Student: The target is a glycosyltransferase family 2 protein from Pseudomonadota.

Target sequence: MGNAATISVVIPSYNRVQELQELLSSVLSQEVYPDEVLICEDNSPDKINIQNMVDSFRSEYENNKIKLTFIINELNLGYDKNLRKCIESASCEWALIMGNDDLLLPNAISEVKGYIAKNPQINFISRTFLRFNHDVYNPIGLSSLSDKDSIYKWGASEPKMIFRTAGFVGGLIVNVPFARSLHTEEFDGSLYYQIYLAASAFIGAGIGYISRPIIGGRADNPPMFGQAADDKEVHVPGSYTARGRAAMWRGVLTIAKSVGAAYNVDLYTPLKHELTTRQSFHIFEMNAGQSIKVNKELKQELSALGLMSHPVPLMFYFLNCTLKSNARFIYKAIRKVMQ

Starting binder: MKDLLLRFRKDIKEDFKELIEVLDDDDDDDDDDEEDREDVFIIIFVDIVFDIAIEVLFKDDDDDDEELKEDLLEFFKFAHEYIKDFIERKRRRR

Modelled complex:
């Protein structure tokens, strides 16, 4: 009965003591406990406060047979290096990745163990998740790709599913030996190391998908990774700036080209198309009501990546520049028609 | 610039008219029909937004944003290519 996969919840950490405390509490509310919780603290200003908070959980974790591992990096490694270290330092067969401001739902570990048992060939698993501001039990929305458990793989699914499944890191699950075999520093600075792992899995056995929500993603926190490395000169942006968005999407395109070349398939063209069309809709929609200057900056940054050579993003650009906040009514109409 | 864009608007309208003629061919292939519906909706919204952009950008002569007007030529270029490619694809199926 080797039926229970071992699970490490791996948490790349930088500041956010209170949010991390909430995450550690959500582990104790699991119907089925993970075997390990591993925190890789990236030498943030709050590292001592974080250590003290984590230490306050040790007795209760021990009583519930959950290994609690806390590592403080000697220097700030940055998002991609810290994520890779956190995954590869896991003591279990599988790593469930959680952002330090996300929460586990009570069914998370049970659902993951069940999915692995049913799909032993899969090395990378994505999930449905709730989006929340303050209370995960009063969410603001649901992010779902399918109402059924699924596998997305090369040949049967379009490569756009790589971005759609793995663009958000919280709640992704990866086989640790698989991740170690893919170890690379090539994409450090991309902020999308998980997409490299997902792209590699897509070409292999596929990306698994759990259709039930298993985690909550916190919607209103600005990204904190990379900010404490004195980023006055480097904006490692959340969704707020055009330059930051471009840097992240350059990372996606770089990963697509490199992984595609390594496996002699074309991931670049379809992922570039996904960014050009579907994802540009969301980015321009978010900027409805912003000034012409803001929308010009966005257009300029996306153009530098070749993402504006299509009528769809240009249409949204002009919608924002001409109708400003009134563009929101058109976006709503487009959502209804394109259903 | 305005005269050029207005000529291109006429070209888009002719492309749309040609599209309607191609779409009148009644094809019951559901997979093709669903994909074609998305392209048709995109083309309709492109046509609408192009008209809005011309009207707004040329309504007030004292707010002369030449960069946006040049961007509108780029929009025409890619829209025209997209519509023509779609029409050619539909004709090859016939």
């Amino acid at each position: 009965m080797g039926n229970a996969a071992t699970i490490s919840v791996v948490i790349p950490s930088y500041n956010r003591v209170q949010e991390l405390q909430e995450l550690l509490s959500s582990v104790l509310s699991q119907e089925v406990y993970p075997d390990e919780v591993l925190i890789c603290e990236d030498n943030s200003p709050d590292k001592i406060n974080i250590q003290n908070m984590v230490d306050s959980f040790r007795s209760e974790y021990e009583n519930n047979k959950i290994k609690l591992t806390f590592i403080i990096n000697e220097l700030n490694l940055g998002y991609d290096k810290n994520l890779r270290k956190c995954i590869e330092s896991a003591s279990c067969e599988w790593a469930l990745i959680m952002g330090n401001d996300d929460l586990l739902l009570p069914n998370a570990i049970s659902e993951v163990k069940g999915y692995i048992a049913k799909n032993p060939q899969i090395n990378f698993i994505s999930r449905t998740f709730l989006r929340f501001n303050h209370d995960v039990y009063n969410p603001i929305g649901l992010s779902s790709l399918s109402d059924k458990d699924s596998i997305y793989k090369w040949g049967a699914s379009e490569p756009k599913m790589i971005f759609r499944t793995a663009g958000f890191v919280g709640g992704l699950i990866v086989n640790v030996p698989f991740a170690r075999s893919l170890h690379t520093e090539e994409f450090d600075g991309s902020l999308y190391y998980q997409i490299y792992l997902a792209a590699s899995a897509f070409i292999g056995a596929g990306i698994g998908y759990i259709s039930r929500p298993i985690i909550g993603g916190r919607a209103d926190n600005p990204p904190m990774f990379g900010q404490a490395a004195d980023d006055k000169e480097v904006h490692v942006p959340g969704s707020y700036t055009a330059r930051g968005r471009a840097a992240m999407w350059r990372g996606v395109l770089t990963i697509a080209k490199s992984v595609g070349a390594a496996y002699n398939v074309d991931l670049y063209t379809p992922l570039k198309h996904e960014l050009t069309t579907r994802q540009s809709f969301h980015i321009f929609e978010m900027n409805a009501g912003q000034s012409i200057k803001v929308n010009k900056e966005l257009k300029q940054e996306l153009s530098a990546l070749g993402l504006m050579s299509h009528p769809v993003p240009l249409m949204f650009y002009f919608l924002n520049c001409t109708l400003k906040s009134n563009a929101r009514f058109i976006y709503k109409a487009i959502r209804k028609v394109m259903q | 610039m305005k005269d050029l864009l207005l000529r291109f608007r006429k070209d888009i309208k002719e492309d749309f008219k040609e599209l309607i003629e191609v779409l009148d061919d009644d094809d019951d292939d559901d997979d093709d029909d669903e994909e074609d519906r998305e392209d048709v909706f995109i083309i309709i919204f492109v046509d609408i937004v192009f008209d809005i952009a011309i009207e707004v950008l040329f309504k007030d002569d004292d707010d002369d944003d030449e960069e946006l007007k040049e961007d509108l030529l780029e929009f025409f270029k890619f829209a025209h290519e997209y519509i023509k490619d779609f029409i050619e694809r539909k004709r090859r199926r016939r």

Every structure and binding effect discussed here is computed, not measured. What does I42V/F75Y do to the binder?

Tutor: It is predicted to impair binding. Val42 still meets target Val312, and Tyr75 keeps the phenylalanine's partners, target Pro311, Leu314, Met315 and Phe318, though binder Phe78 loses target Leu314. A hydroxyl may suit that nonpolar patch poorly, or valine may fill its space less well. The starting binder remains the working design.

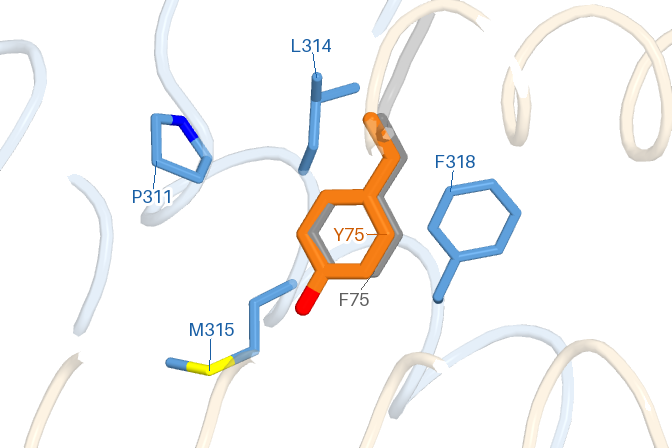
F75Y beside target Pro311, Leu314, Met315 and Phe318, with the old side chain gray, the new one orange and target residues blue. Throughout, dashed lines are the polar contacts of just the one model drawn; the text goes by what most predictions agree on, which may be fewer bonds.

Student: What about E74Q/F78D?

Tutor: Computed binding goes down sharply, and no reliable bound arrangement emerges. Glutamine cannot keep binder Glu74's salt bridge to target Lys299. Aspartate puts a charge where binder Phe78 covered target Ser309, His310, Pro311 and Leu314, which could be costly because burying a carboxylate strips away its water.

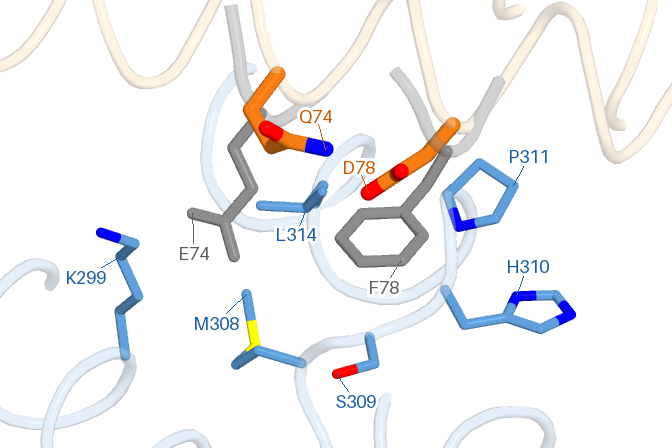
F78D and E74Q near target Lys299, Ser309, His310, Pro311 and Leu314.

Student: How does F41K/L57A/D71E/F75Y fare?

Tutor: It is predicted to impair binding severely, leaving the binder's placement uncertain. Binder Phe41 lay against target Val337 and Met338, while Leu57 only grazed target Phe318. The replacements also lengthen the acid paired with target Lys299 and bring back the hydroxyl at binder position 75. Any of them could contribute.

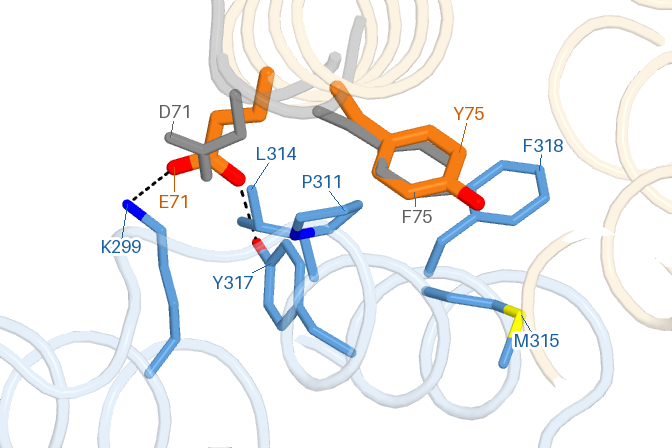
F75Y and D71E with target Lys299, Pro311, Leu314, Met315, Tyr317 and Phe318.

Student: And D71E/F78M?

Tutor: Computed binding goes down. Binder Glu71 keeps the salt bridge to target Lys299 and the hydrogen bond to Tyr317, but no longer nestles against Lys299 or Phe318. Binder Glu74 loses its own bridge to that lysine, while Met78 retains the phenylalanine's neighbors. The longer acid may fit less snugly, although the methionine's effect cannot be separated out.

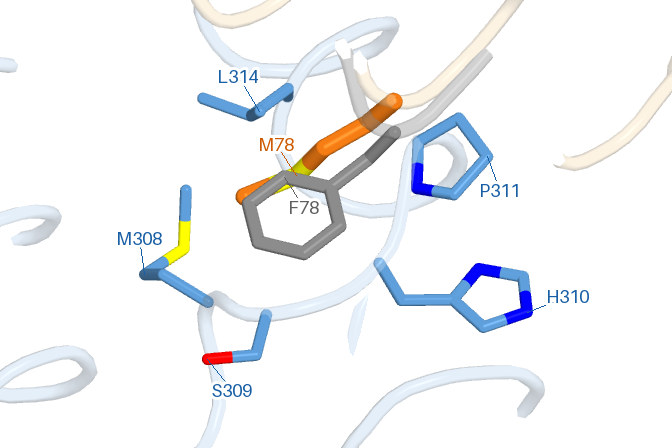
F78M beside target Met308, Ser309, His310, Pro311 and Leu314.

Student: What happens with V46I/F78L?

Tutor: This pair is predicted to improve binding greatly. In the binder's second helix, Val46 hardly reached target Pro311 and Met315, whereas the larger Ile46 rests against both. In the third helix, Leu78 keeps target Ser309, His310 and Pro311 but gives up Leu314, which binder Glu74 now touches. Binder Phe45 also gains target Ile330.

Fuller nonpolar packing is a plausible reason, though neither replacement can take the credit alone. Both carry forward into the working design.

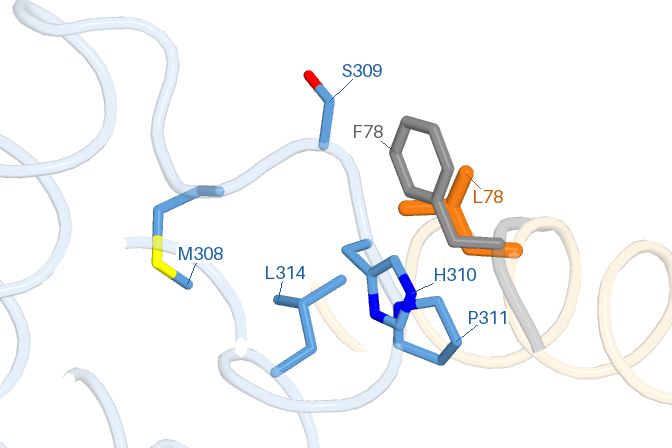
F78L with target Met308, Ser309, His310, Pro311 and Leu314.

Student: What does A53S/L72V/E74Y/L78Y do?

Tutor: Computed binding goes down steeply, with no dependable model of the complex. Binder Ala53 and Leu72 both touched target Phe318, and one becomes polar while the other shortens. Tyrosines also replace the acid paired with target Lys299 and the leucine beside target Pro311. Poorer cover of the target's ring or crowding could each be responsible.

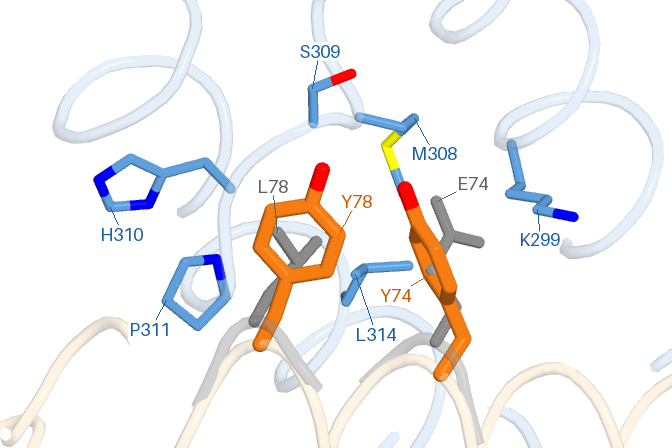
L78Y and E74Y near target Lys299, Ser309, His310, Pro311 and Leu314.

Student: How about I52L/D71L?

Tutor: It is predicted to impair binding greatly, and the binder finds no convincing position. Binder Ile52 met target Leu323, and leucine branches differently. Leu71 can make neither the aspartate's salt bridge to target Lys299 nor its hydrogen bond to Tyr317. A bulky nonpolar group might shield those polar partners from water while offering nothing in return.

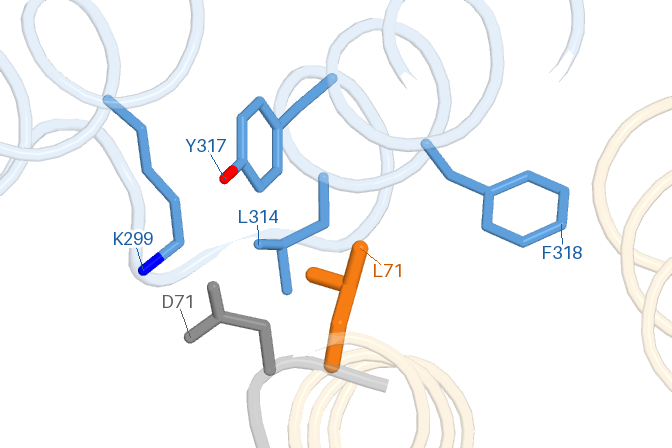
D71L beside target Lys299, Leu314, Tyr317 and Phe318.

Student: What comes of E38I/F41G/I42L/V49T?

Tutor: Computed binding goes up. Binder Ile38 settles against target Met338, which the glutamate only brushed, and Leu42 keeps target Val312 and Met338. Gly41 surrenders nearly all of the phenylalanine's contact with target Val337 and Met338. Thr49 holds target Met315 and Leu319 but loses Phe318. Binder Arg37 gains a hydrogen bond to the backbone of target Gln339.

Removing the ring may let this stretch of helix settle differently, with isoleucine offering methionine a more suitable nonpolar neighbor. That is an inference about the whole set, and all four join the working design.

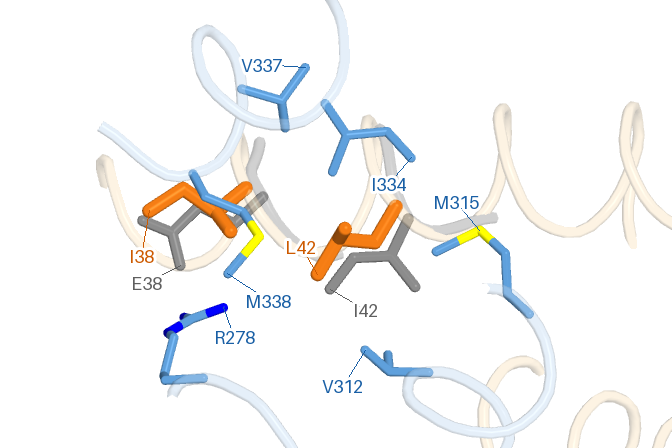
I42L and E38I with target Val312, Met315, Ile334, Val337 and Met338.

Student: What is the effect of L68M/R93K?

Tutor: Computed binding stays about the same. Binder Met68 keeps the leucine's contacts with target Tyr317, Phe318 and Cys321 and adds Lys296, so either nonpolar side chain seems to serve. Binder position 93, in the tail, makes no lasting contact either way. Neither replacement is kept.

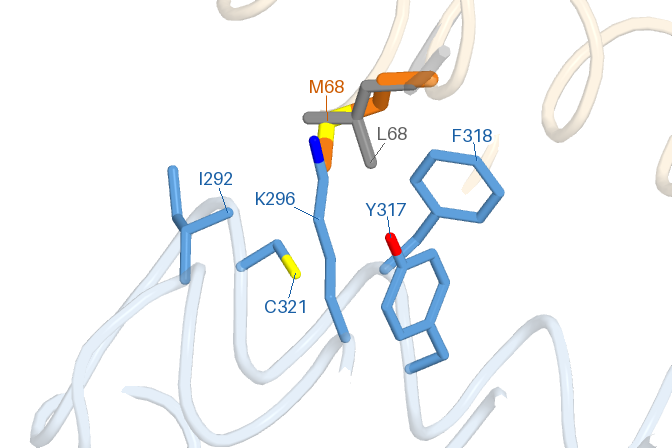
L68M among target Ile292, Lys296, Tyr317, Phe318 and Cys321.

Student: And D47N/L73I?

Tutor: These are predicted to leave binding essentially unchanged. Both lie in the binder's contacting helices, but neither engages the target steadily before or after, which probably explains the tolerance. The working design stays as it is.

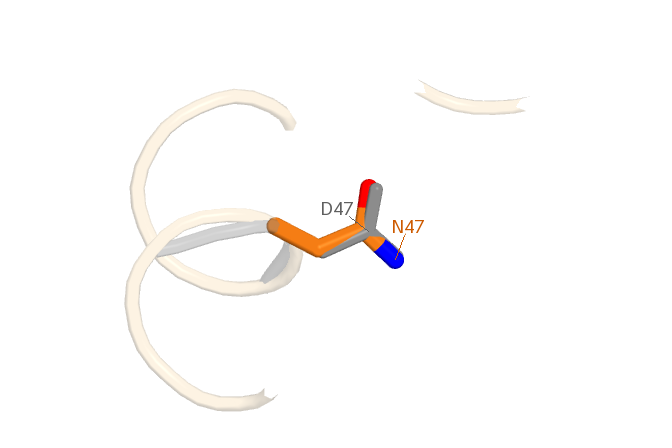
D47N, with no target residue close enough to be drawn.

Student: What does D71G/E74Q do?

Tutor: Computed binding holds roughly level, so the pair is not adopted. Binder Gly71 loses the salt bridge to target Lys299 and the hydrogen bond to Tyr317, and only skims Phe318. Gln74 lets go of target Leu314, while binder Leu57 picks up target Thr322.

So those polar links are dispensable in this setting, perhaps because water can replace them. Their loss alone is therefore a weak explanation for I52L/D71L, and the result also points toward the aspartate as the likelier problem in E74Q/F78D.

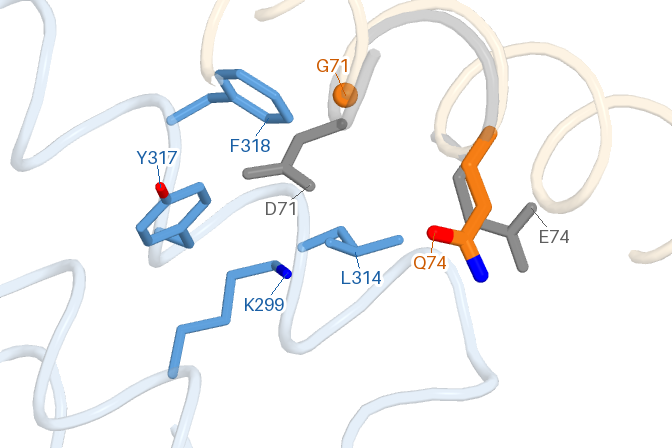
D71G and E74Q with target Lys299, Leu314, Tyr317 and Phe318.

Student: How does E35Y/D71L/F75R/Y82T turn out?

Tutor: It is predicted to impair binding heavily, with no trustworthy placement. Tyr35 removes a binder charge that sat near the like charge of target Glu158. However, Arg75 brings a charge into the nonpolar patch around target Met315 and Phe318, Leu71 returns, and Thr82 replaces the ring lying on target His310 and Pro311. The arginine is a chemically plausible culprit, but it is not isolated.

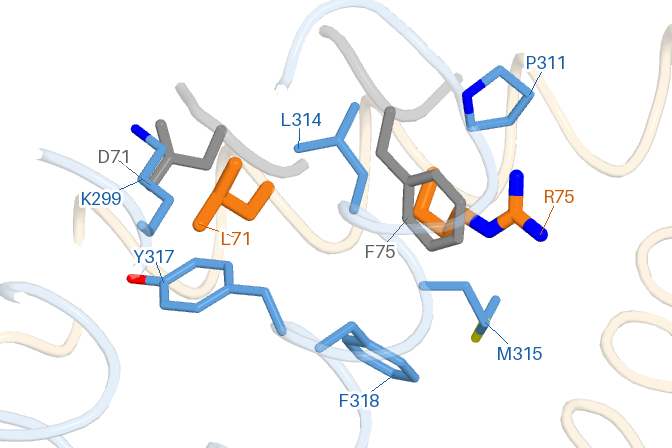
F75R and D71L near target Lys299, Pro311, Leu314, Met315, Tyr317 and Phe318.

Student: What about I38V/E67N/L78W/A79L?

Tutor: Computed binding goes down a long way, and the binder shifts on the target. Binder Trp78 adds target Leu314, and Leu79 presses against target Pro311 and Met315, where alanine scarcely touched the proline. Binder Glu35 and Asp39 form hydrogen bonds to target His273.

Meanwhile, binder Val38 loses target Met338, and Asn67 loses the salt bridge to target Lys296. Binder Phe45 leaves target Met315 and Ile330, and the bond from binder Arg37 to target Gln339 disappears. The bulkier residues may gain local contact by levering the rest out of place.

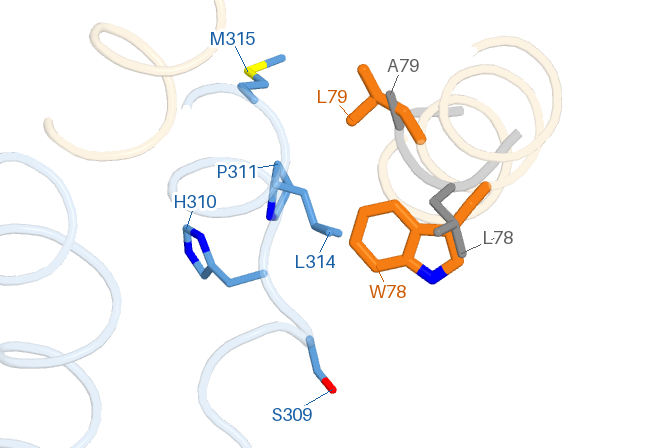
L78W and A79L with target Ser309, His310, Pro311, Leu314 and Met315, the old binder being laid onto the new pose.

Student: And L72Y/A79L?

Tutor: This is predicted to impair binding drastically, and no clear bound arrangement remains. Binder Leu72 rested on target Phe318, and Ala79 sat at the edge of target Pro311. Both replacements add bulk, so crowding is plausible. Leu79 appears in both this design and the previous one, though never alone.

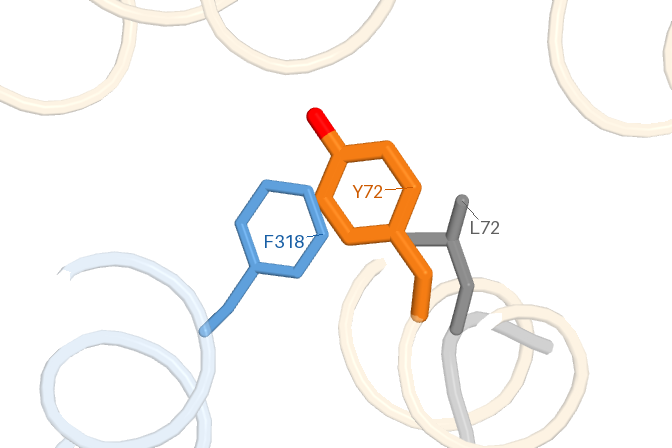
L72Y next to target Phe318.

Student: What happens with I46N/Y82A?

Tutor: Computed binding goes down sharply, and the complex cannot be modelled with confidence. Asparagine puts a polar amide where binder Ile46 met target Pro311 and Met315. Alanine removes binder Tyr82's ring from target His310 and Pro311. Both probably weaken the cover around the same proline.

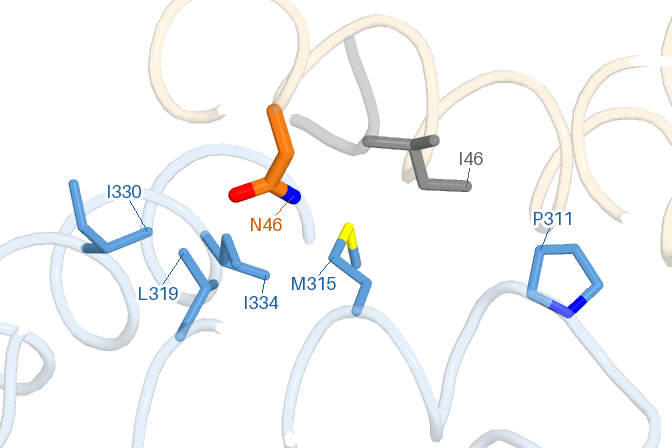
I46N with target Pro311, Met315, Leu319, Ile330 and Ile334.

Student: How does E67S/F75V fare?

Tutor: It is predicted to impair binding greatly. Binder Val75 still touches target Leu314 and Met315 but no longer spans Pro311 and Phe318. Ser67 loses the salt bridge to target Lys296, and binder Asp65 loses its bridge too. Binder Phe45 trades target Ala333 and Val337 for Leu319, while binder Phe50 and Ala79 gain target Met315 and Pro311, respectively. The binder seems to be adjusting around a gap, though the lost charge pairing may matter as well.

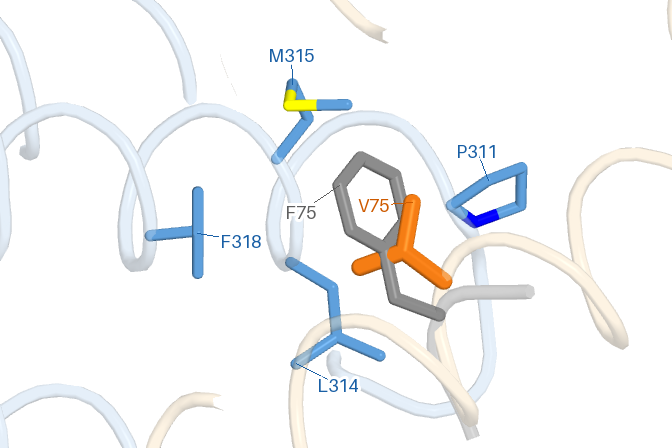
F75V beside target Pro311, Leu314, Met315 and Phe318.

Student: Which design comes out best overall?

Tutor: The working design that combines V46I/F78L with E38I/F41G/I42L/V49T. Its interface is modelled with confidence, and its predicted binding is far better than the starting binder's.

Final sequence: MKDLLLRFRKDIKEDFKELIEVLDDDDDDDDDDEEDRIDVGLIIFIDITFDIAIEVLFKDDDDDDEELKEDLLEFFKLAHEYIKDFIERKRRRR

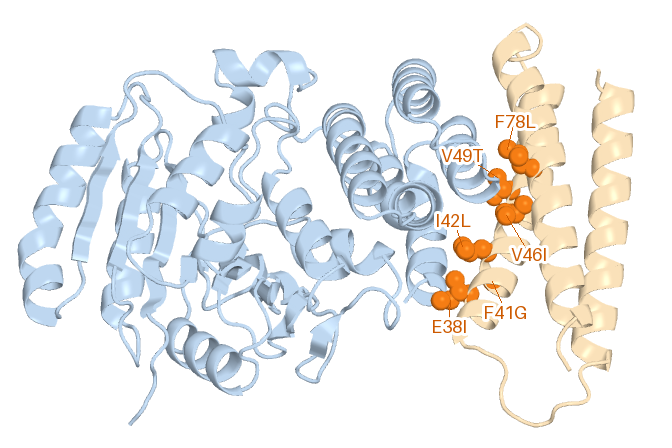
The whole final complex, with the target pale blue, the binder pale orange and side chains that differ from the start as orange spheres.

Student: What does this target want from a binder?

Tutor: The predictions favor close nonpolar packing from two helices over target Pro311, Met315 and Phe318. On the binder, that means phenylalanine at 75, isoleucine at 46, leucine at 72 and 78, and tyrosine at 82, with leucine or methionine at 68. Binder Phe45 reaches from target Met315 to Val337, while Ile38 and Leu42 cover target Met338. Binder Thr49, Ile52 and Val56 extend the contact to target Leu319, Leu323 and Thr322.

At the rim, they favor keeping binder Asp65 and Glu67 near target Lys296. The acids at binder positions 71 and 74 appear more expendable, although both designs with leucine at 71 fare badly.

They disfavor charged or polar replacements at binder positions 46, 75 and 78, a smaller residue at 75 or 82, and extra bulk at 72 or 79. Because every replacement comes with others, these preferences are inferences from combinations.